# Side-chain replacements in a minibinder against a PaaI family thioesterase

The target is a PaaI family thioesterase from Bacillaceae.

Target sequence: MTREEWKEKVERAVETHHDGSPDVFLYSLFDFSFDYDVEAEEVRLQAPVSELMYNPVGFIHGGVITYIADTCMGHLCAAFNERPSVSLELKTQFLRTAKSGSLHARAYFLKKGKGVQYVECTIENDKGELLSKISGTFYTLQEGS

Starting binder: GKIRLRVDKRNLRNPVKLLRVLHRLGMREEEEKARRVLSKPGSRNPLIYVEGSEELARKALEEMRKEGVEVEVDERASR

All structures and binding outcomes here are computer predictions, not measurements.

## Round 1: p.Asn14Phe, p.Lys40His, p.Pro41Ala

Q: Binder Asn14 hydrogen-bonds to the target's Ala79 backbone, Lys40 pairs with target Asp31 and bonds to Ser33, and Pro41 rests on target Tyr27 and Phe34. What follows from replacing these three loop residues?

A: The variant is predicted to bind much more weakly, and cannot be placed reliably. Lost polar bonds and a smaller side chain at 41 could all contribute.

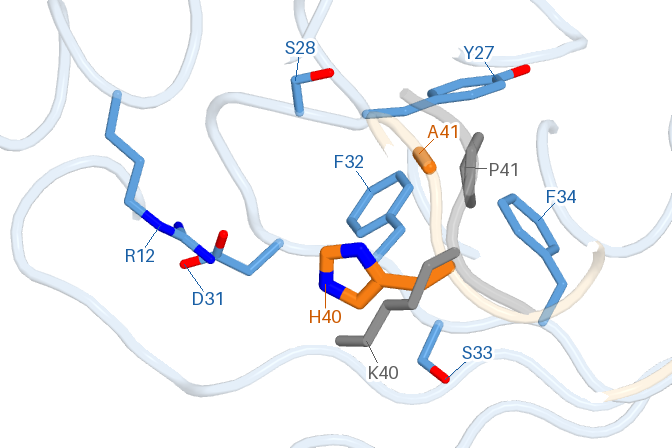
Binder p.Pro41Ala and p.Lys40His (old side chains gray, new orange) near target Tyr27, Asp31, Ser33 and Phe34 (blue). Here and below, any dashes link polar atoms that lie close in one sampled model; the text goes by what most predictions agree on, which may be fewer bonds.

## Round 2: p.Pro15His

Q: Binder Pro15 opens the first helix and leans on target Tyr36. How does histidine fare?

A: The replacement is predicted to be deleterious. His15 finds no stable partner, and binder Asn14 loses target Ala79, although new contacts form elsewhere. Proline's compact, rigid ring probably helps seat this end of the helix.

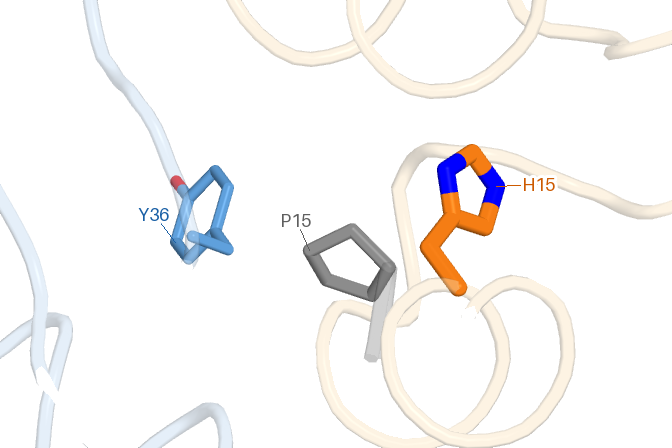
Binder p.Pro15His beside target Tyr36.

## Round 3: p.Asn14His, p.Leu38Phe, p.Lys40Asp

Q: Binder Asn14 holds target Ala79, Leu38 in the second helix grazes target Phe34 and Tyr36, and Lys40 pairs with target Asp31. What do two rings and an acid do?

A: By the model, binding becomes far less likely, and no dependable arrangement emerges. Asp40 would put a negative charge by target Asp31, a plausible cause that cannot be separated from the other two.

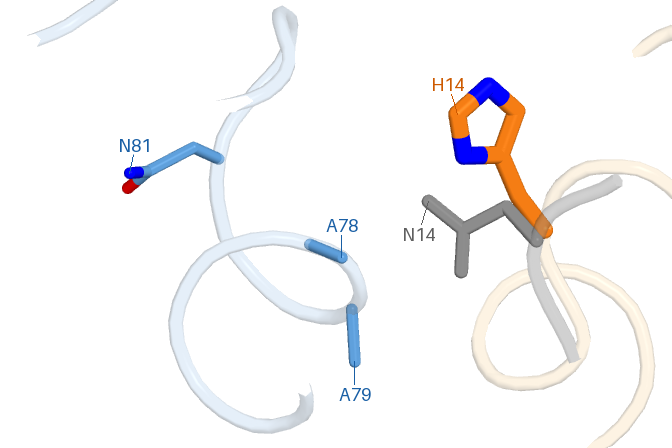
Binder p.Asn14His, laid onto the earlier design's pose, near target Ala78, Ala79 and Asn81.

## Round 4: p.Val16Met, p.Arg35Val, p.Pro41Gln

Q: In the binder's helices, Val16 nestles against target Tyr36, Ala79 and Phe80, and Arg35 forms a salt bridge with target Asp35. Binder Pro41 touches target Tyr27 and Phe34. What if all three change?

A: The modelled interaction gets much weaker, leaving the binder's position uncertain. Valine cannot make the salt bridge, and methionine and glutamine may fit their nonpolar sites poorly.

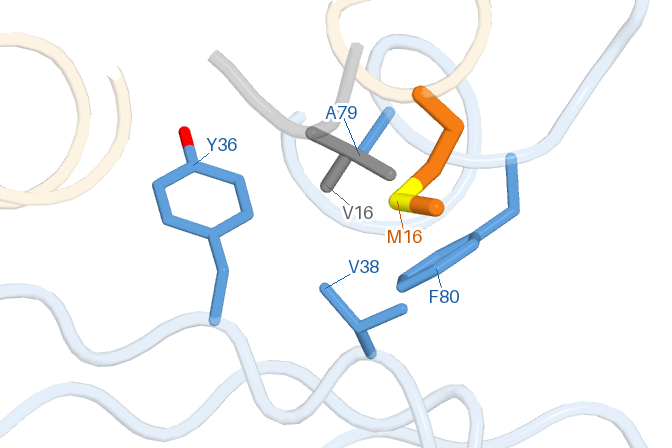
Binder p.Val16Met among target Tyr36, Val38, Ala79 and Phe80.

## Round 5: p.Arg35Lys, p.Pro41Tyr

Q: Binder Arg35 pairs with target Asp35 but lies near another positive charge, and Pro41 meets target Tyr27 and Phe34. How do lysine and tyrosine compare?

A: The pair is computed to be favorable, and this design becomes the current lead. Lys35 keeps the salt bridge and adds a hydrogen bond to the target's Tyr36 backbone. Tyr41 retains proline's partners and also reaches target His75, while binder Lys17 pairs with target Glu82. A larger ring plausibly fills the aromatic patch better, though either replacement could drive the gain.

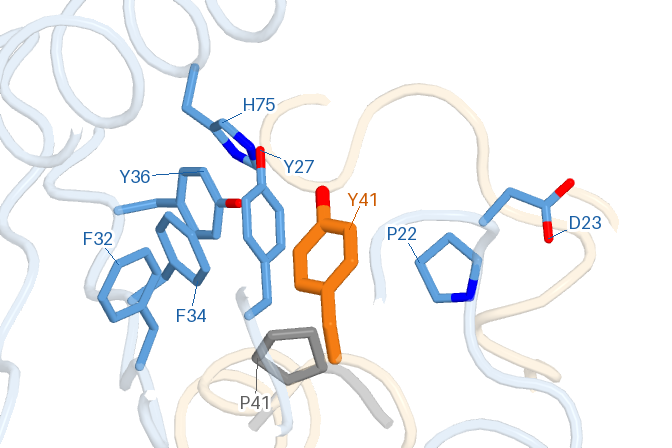
Binder p.Pro41Tyr among target Tyr27, Phe34, Tyr36 and His75.

## Round 6: p.Lys40Arg, p.Tyr41Leu

Q: In the current lead, Lys40 binds target Asp31 and Ser33, and Tyr41 lies against target Tyr27, Phe34 and His75. What happens with a different base and an aliphatic neighbor?

A: Predicted binding is much weaker. Arg40 keeps target Asp31 but loses Ser33, Leu41 touches only target Phe34, and binder Lys35 loses its salt bridge. Preserving charge and hydrophobicity seems insufficient without the matching shapes.

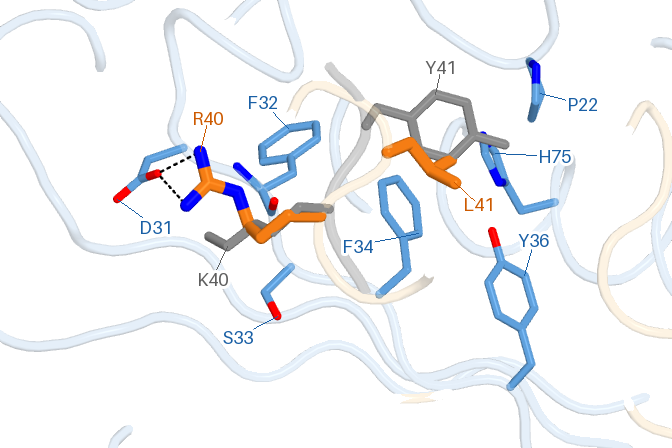
Binder p.Tyr41Leu and p.Lys40Arg near target Asp31, Ser33, Phe34 and His75.

## Round 7: p.Ser39Val

Q: Binder Ser39 ends the second helix, its backbone hydrogen-bonded to that of target Phe34. What does valine do here?

A: This lone replacement is predicted to be strongly deleterious, with no reliable docking. Although the bond uses only backbone atoms, a branched side chain may crowd the close approach or distort the helix end.

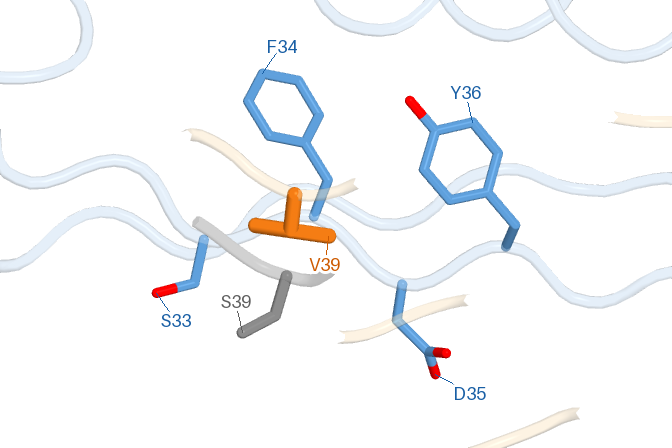
Binder p.Ser39Val beside target Ser33, Phe34, Asp35 and Tyr36.

## Round 8: p.His23Glu, p.Tyr41Ser, p.Lys59Arg

Q: Binder His23, in the first helix, touches target Glu39, and Tyr41 covers the aromatic patch. Binder Lys59, in the third helix, has no lasting target contact. How does this trio fare?

A: The variant is less likely to bind, by the model. Glu23 sits near the like-charged target Glu39. Ser41 bonds to target Asp23 and keeps Tyr27 but gives up Phe34 and His75, while Arg59 makes no contact. Repulsion and lost packing probably outweigh the new bonds.

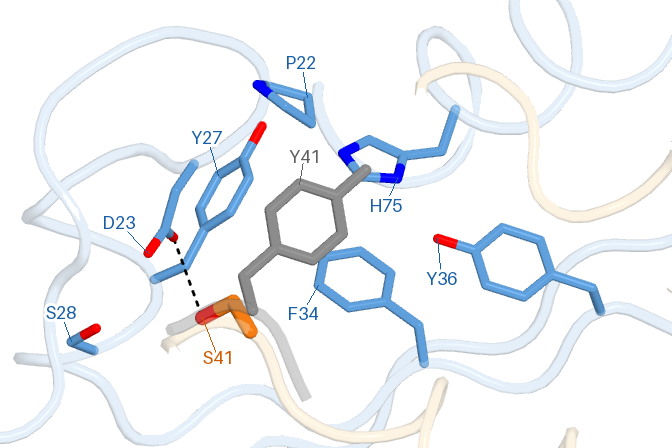
Binder p.Tyr41Ser near target Asp23, Tyr27, Phe34 and His75.

## Round 9: p.Lys35Arg, p.Tyr41Asn

Q: Binder Lys35 engages target Asp35 and the Tyr36 backbone, while Tyr41 spans target Tyr27, Phe34 and His75. What comes of arginine and asparagine?

A: The change is computed to be very unfavorable. Arg35 keeps only the salt bridge. Asn41 bonds to target Asp23 and touches Tyr27, but leaves Phe34 and His75. Again, a polar bond appears to be a poor exchange for aromatic packing.

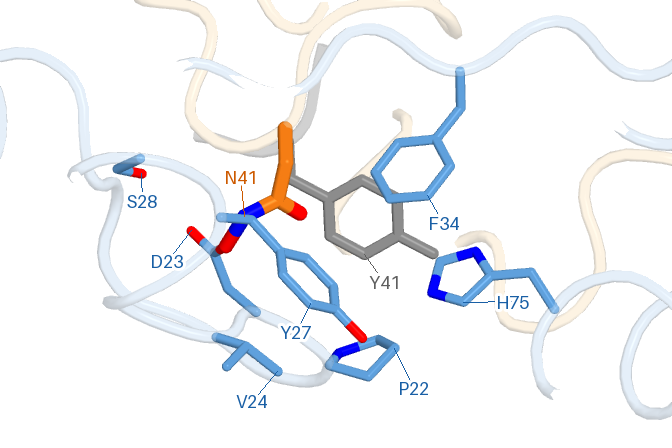
Binder p.Tyr41Asn near target Asp23, Tyr27, Phe34 and His75.

## Round 10: p.Pro15Leu, p.Lys40Glu

Q: Binder Pro15 rests on target Tyr36, and Lys40 binds target Asp31 and Ser33. What is the effect of leucine and a charge reversal?

A: The modelled interaction weakens sharply, and no trustworthy pose remains. Glu40 would be expected to repel target Asp31, and losing proline may add to the cost, as round 2 suggests.

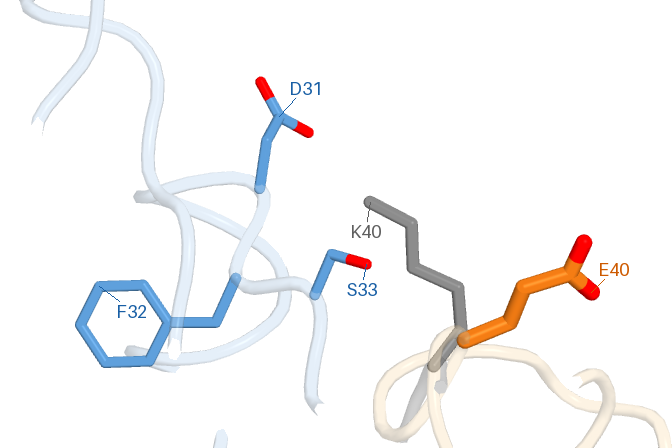
Binder p.Lys40Glu beside target Asp31, Phe32 and Ser33.

## Round 11: p.Pro15Tyr, p.Lys17Asp, p.Gly42His

Q: Binder Pro15 touches target Tyr36, nearby Lys17 pairs with target Glu82, and loop residue Gly42 brushes target Thr16 and Ser21. What follows when all three are replaced?

A: Binding is far less likely, by the model. His42 gains a backbone bond with target His18 and packs against Tyr27 and Ser28, but Tyr15 and Asp17 find no steady partners. Binder Asn14 and Lys35 also lose target Ala79 and Asp35, respectively, suggesting that the binder shifts away from its anchors.

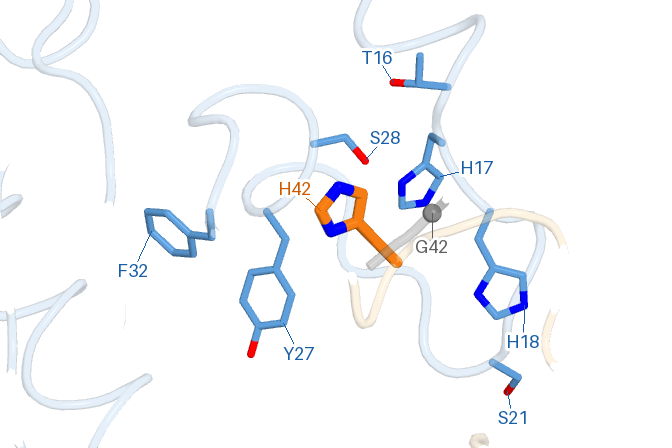
Binder p.Gly42His near target Thr16, His18, Ser21, Tyr27 and Ser28.

## Round 12: p.Leu19Phe, p.Arg20Asn

Q: Binder Leu19 and Arg20, in the first helix, both lie against target Val38. How do phenylalanine and asparagine do?

A: Predicted affinity falls steeply, and the model cannot settle on a placement. Phenylalanine may be too bulky, or asparagine too short to cover the valine as arginine's long stem does.

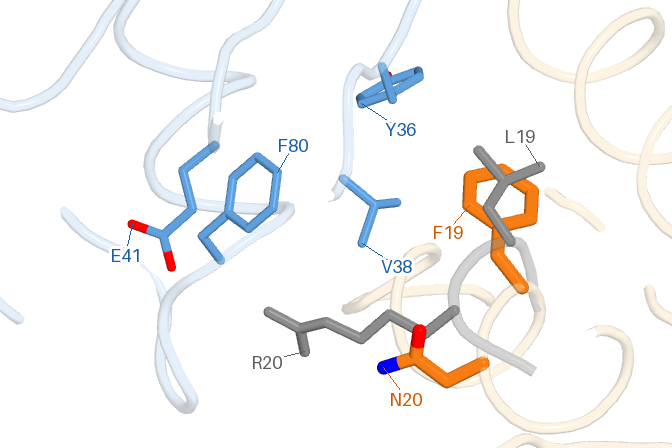
Binder p.Leu19Phe and p.Arg20Asn near target Tyr36, Val38 and Phe80.

## Round 13: p.His23Leu

Q: Binder His23 rests against target Glu39. What does leucine bring?

A: The design is predicted to bind more tightly and becomes the current lead. Leu23 touches both target Val38 and Glu39. Binder Val16 trades target Tyr36 for Val38, and binder Arg28 pairs with target Glu39, though Lys35 loses its backbone hydrogen bond. Leucine probably extends the nonpolar cover over target Val38 without the repulsion glutamate would bring.

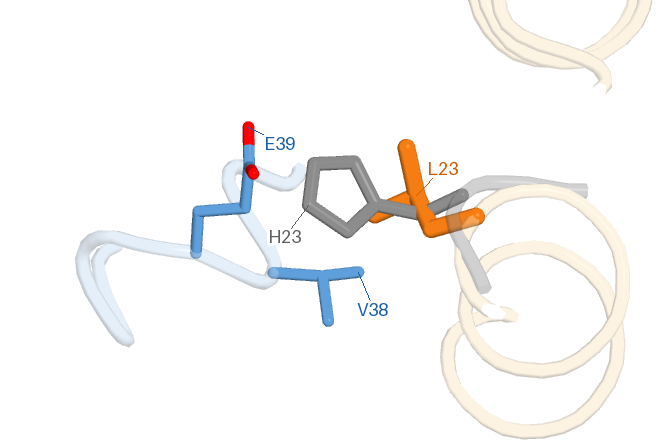
Binder p.His23Leu beside target Val38 and Glu39.

## Round 14: p.Val16Ile, p.Lys35Glu, p.Tyr41Pro

Q: Binder Val16 now touches target Val38, Ala79 and Phe80, Lys35 pairs with target Asp35, and Tyr41 contacts target Pro22, Tyr27, Phe34 and His75. What do these replacements yield?

A: Together they are computed to be highly unfavorable. Ile16 adds target Tyr36, and Glu35 bonds to that residue's backbone but faces the negative target Asp35. Pro41 touches target Asp23, Tyr27 and Phe34, missing Pro22 and His75. Repulsion and the lost aromatic ring are the likely costs.

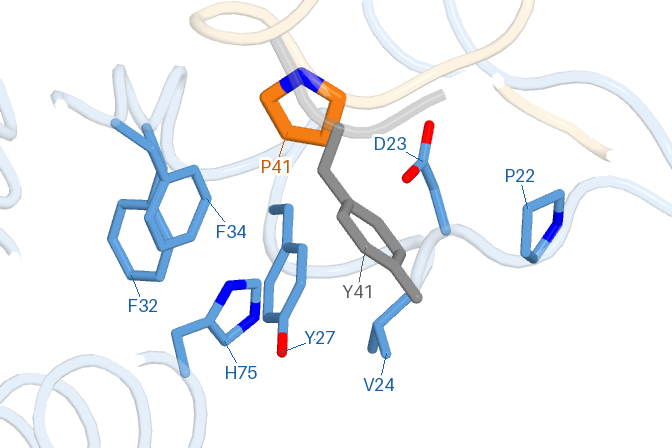
Binder p.Tyr41Pro near target Pro22, Asp23, Tyr27, Phe34 and His75.

## Round 15: p.Val16Ile, p.Lys35Glu, p.Arg44Lys

Q: Binder Val16 and Lys35 start from those same contacts, while loop residue Arg44 bonds to the target's Glu15 backbone and touches Thr16. What happens when Arg44 changes and Tyr41 stays?

A: The variant is predicted to bind far more weakly, with no convincing pose. Keeping tyrosine does not rescue it. The charge reversal at 35 is a suspect in both rounds, but isoleucine is also shared and Lys44 may contribute.

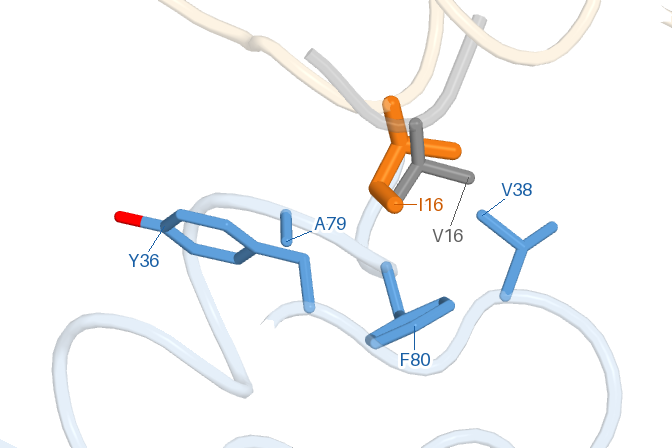
Binder p.Val16Ile among target Tyr36, Val38, Ala79 and Phe80.

## Round 16: p.Ile48Val, p.Leu61Met, p.Lys66Ala

Q: Binder Ile48, in the second strand, and Leu61 and Lys66, in the third helix, make no sustained target contact. What does replacing them do?

A: The set is predicted to be beneficial and is carried forward. None of the new residues touches the target steadily, so their contacts do not explain the gain. Elsewhere, binder Arg10 meets target His18, and binder Val16 and Tyr41 engage target Tyr36, perhaps through a subtle adjustment of the fold.

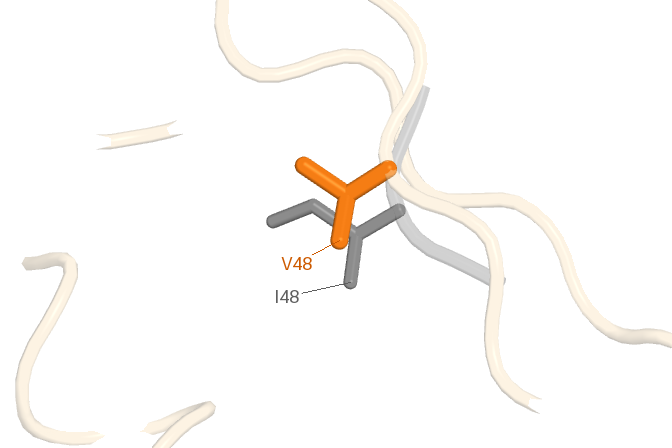
Binder p.Ile48Val, with no target residue close enough to be drawn.

## The resulting design

The best design overall comes from round 16 and is predicted to bind much more tightly than the start. It carries p.His23Leu, p.Arg35Lys, p.Pro41Tyr, p.Ile48Val, p.Leu61Met and p.Lys66Ala.

Final binder: GKIRLRVDKRNLRNPVKLLRVLLRLGMREEEEKAKRVLSKYGSRNPLVYVEGSEELARKAMEEMRAEGVEVEVDERASR

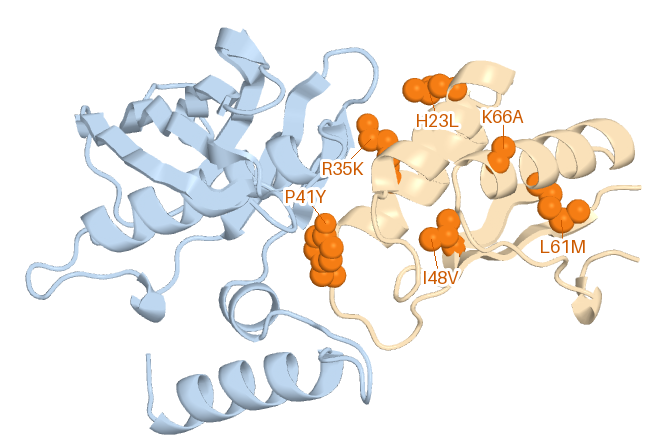
The final complex, with the target pale blue, the binder pale orange and side chains that differ from the start as orange spheres.

## What this target wants from a binder

The predictions favor nonpolar cover over target Tyr36, Val38, Ala79 and Phe80, supplied by binder Pro15, Val16, Leu19, Leu23 and the stem of Arg20. They also favor tyrosine at binder 41, packed against target Tyr27, Phe34 and His75.

Around these patches, the target's acids are best met by positive charges: binder Lys40 with Asp31, Lys35 with Asp35, Arg28 with Glu39 and Arg44 with Glu15. Binder Asn14 and a small Ser39 hold the target backbone at Ala79 and Phe34.

The predictions disfavor acids at binder 23, 35 and 40, smaller residues at 41, larger ones at 15 and valine at 39. Only p.Pro15His, p.Ser39Val and p.His23Leu are tested alone, so the other preferences are inferred from combined replacements and modelled contacts.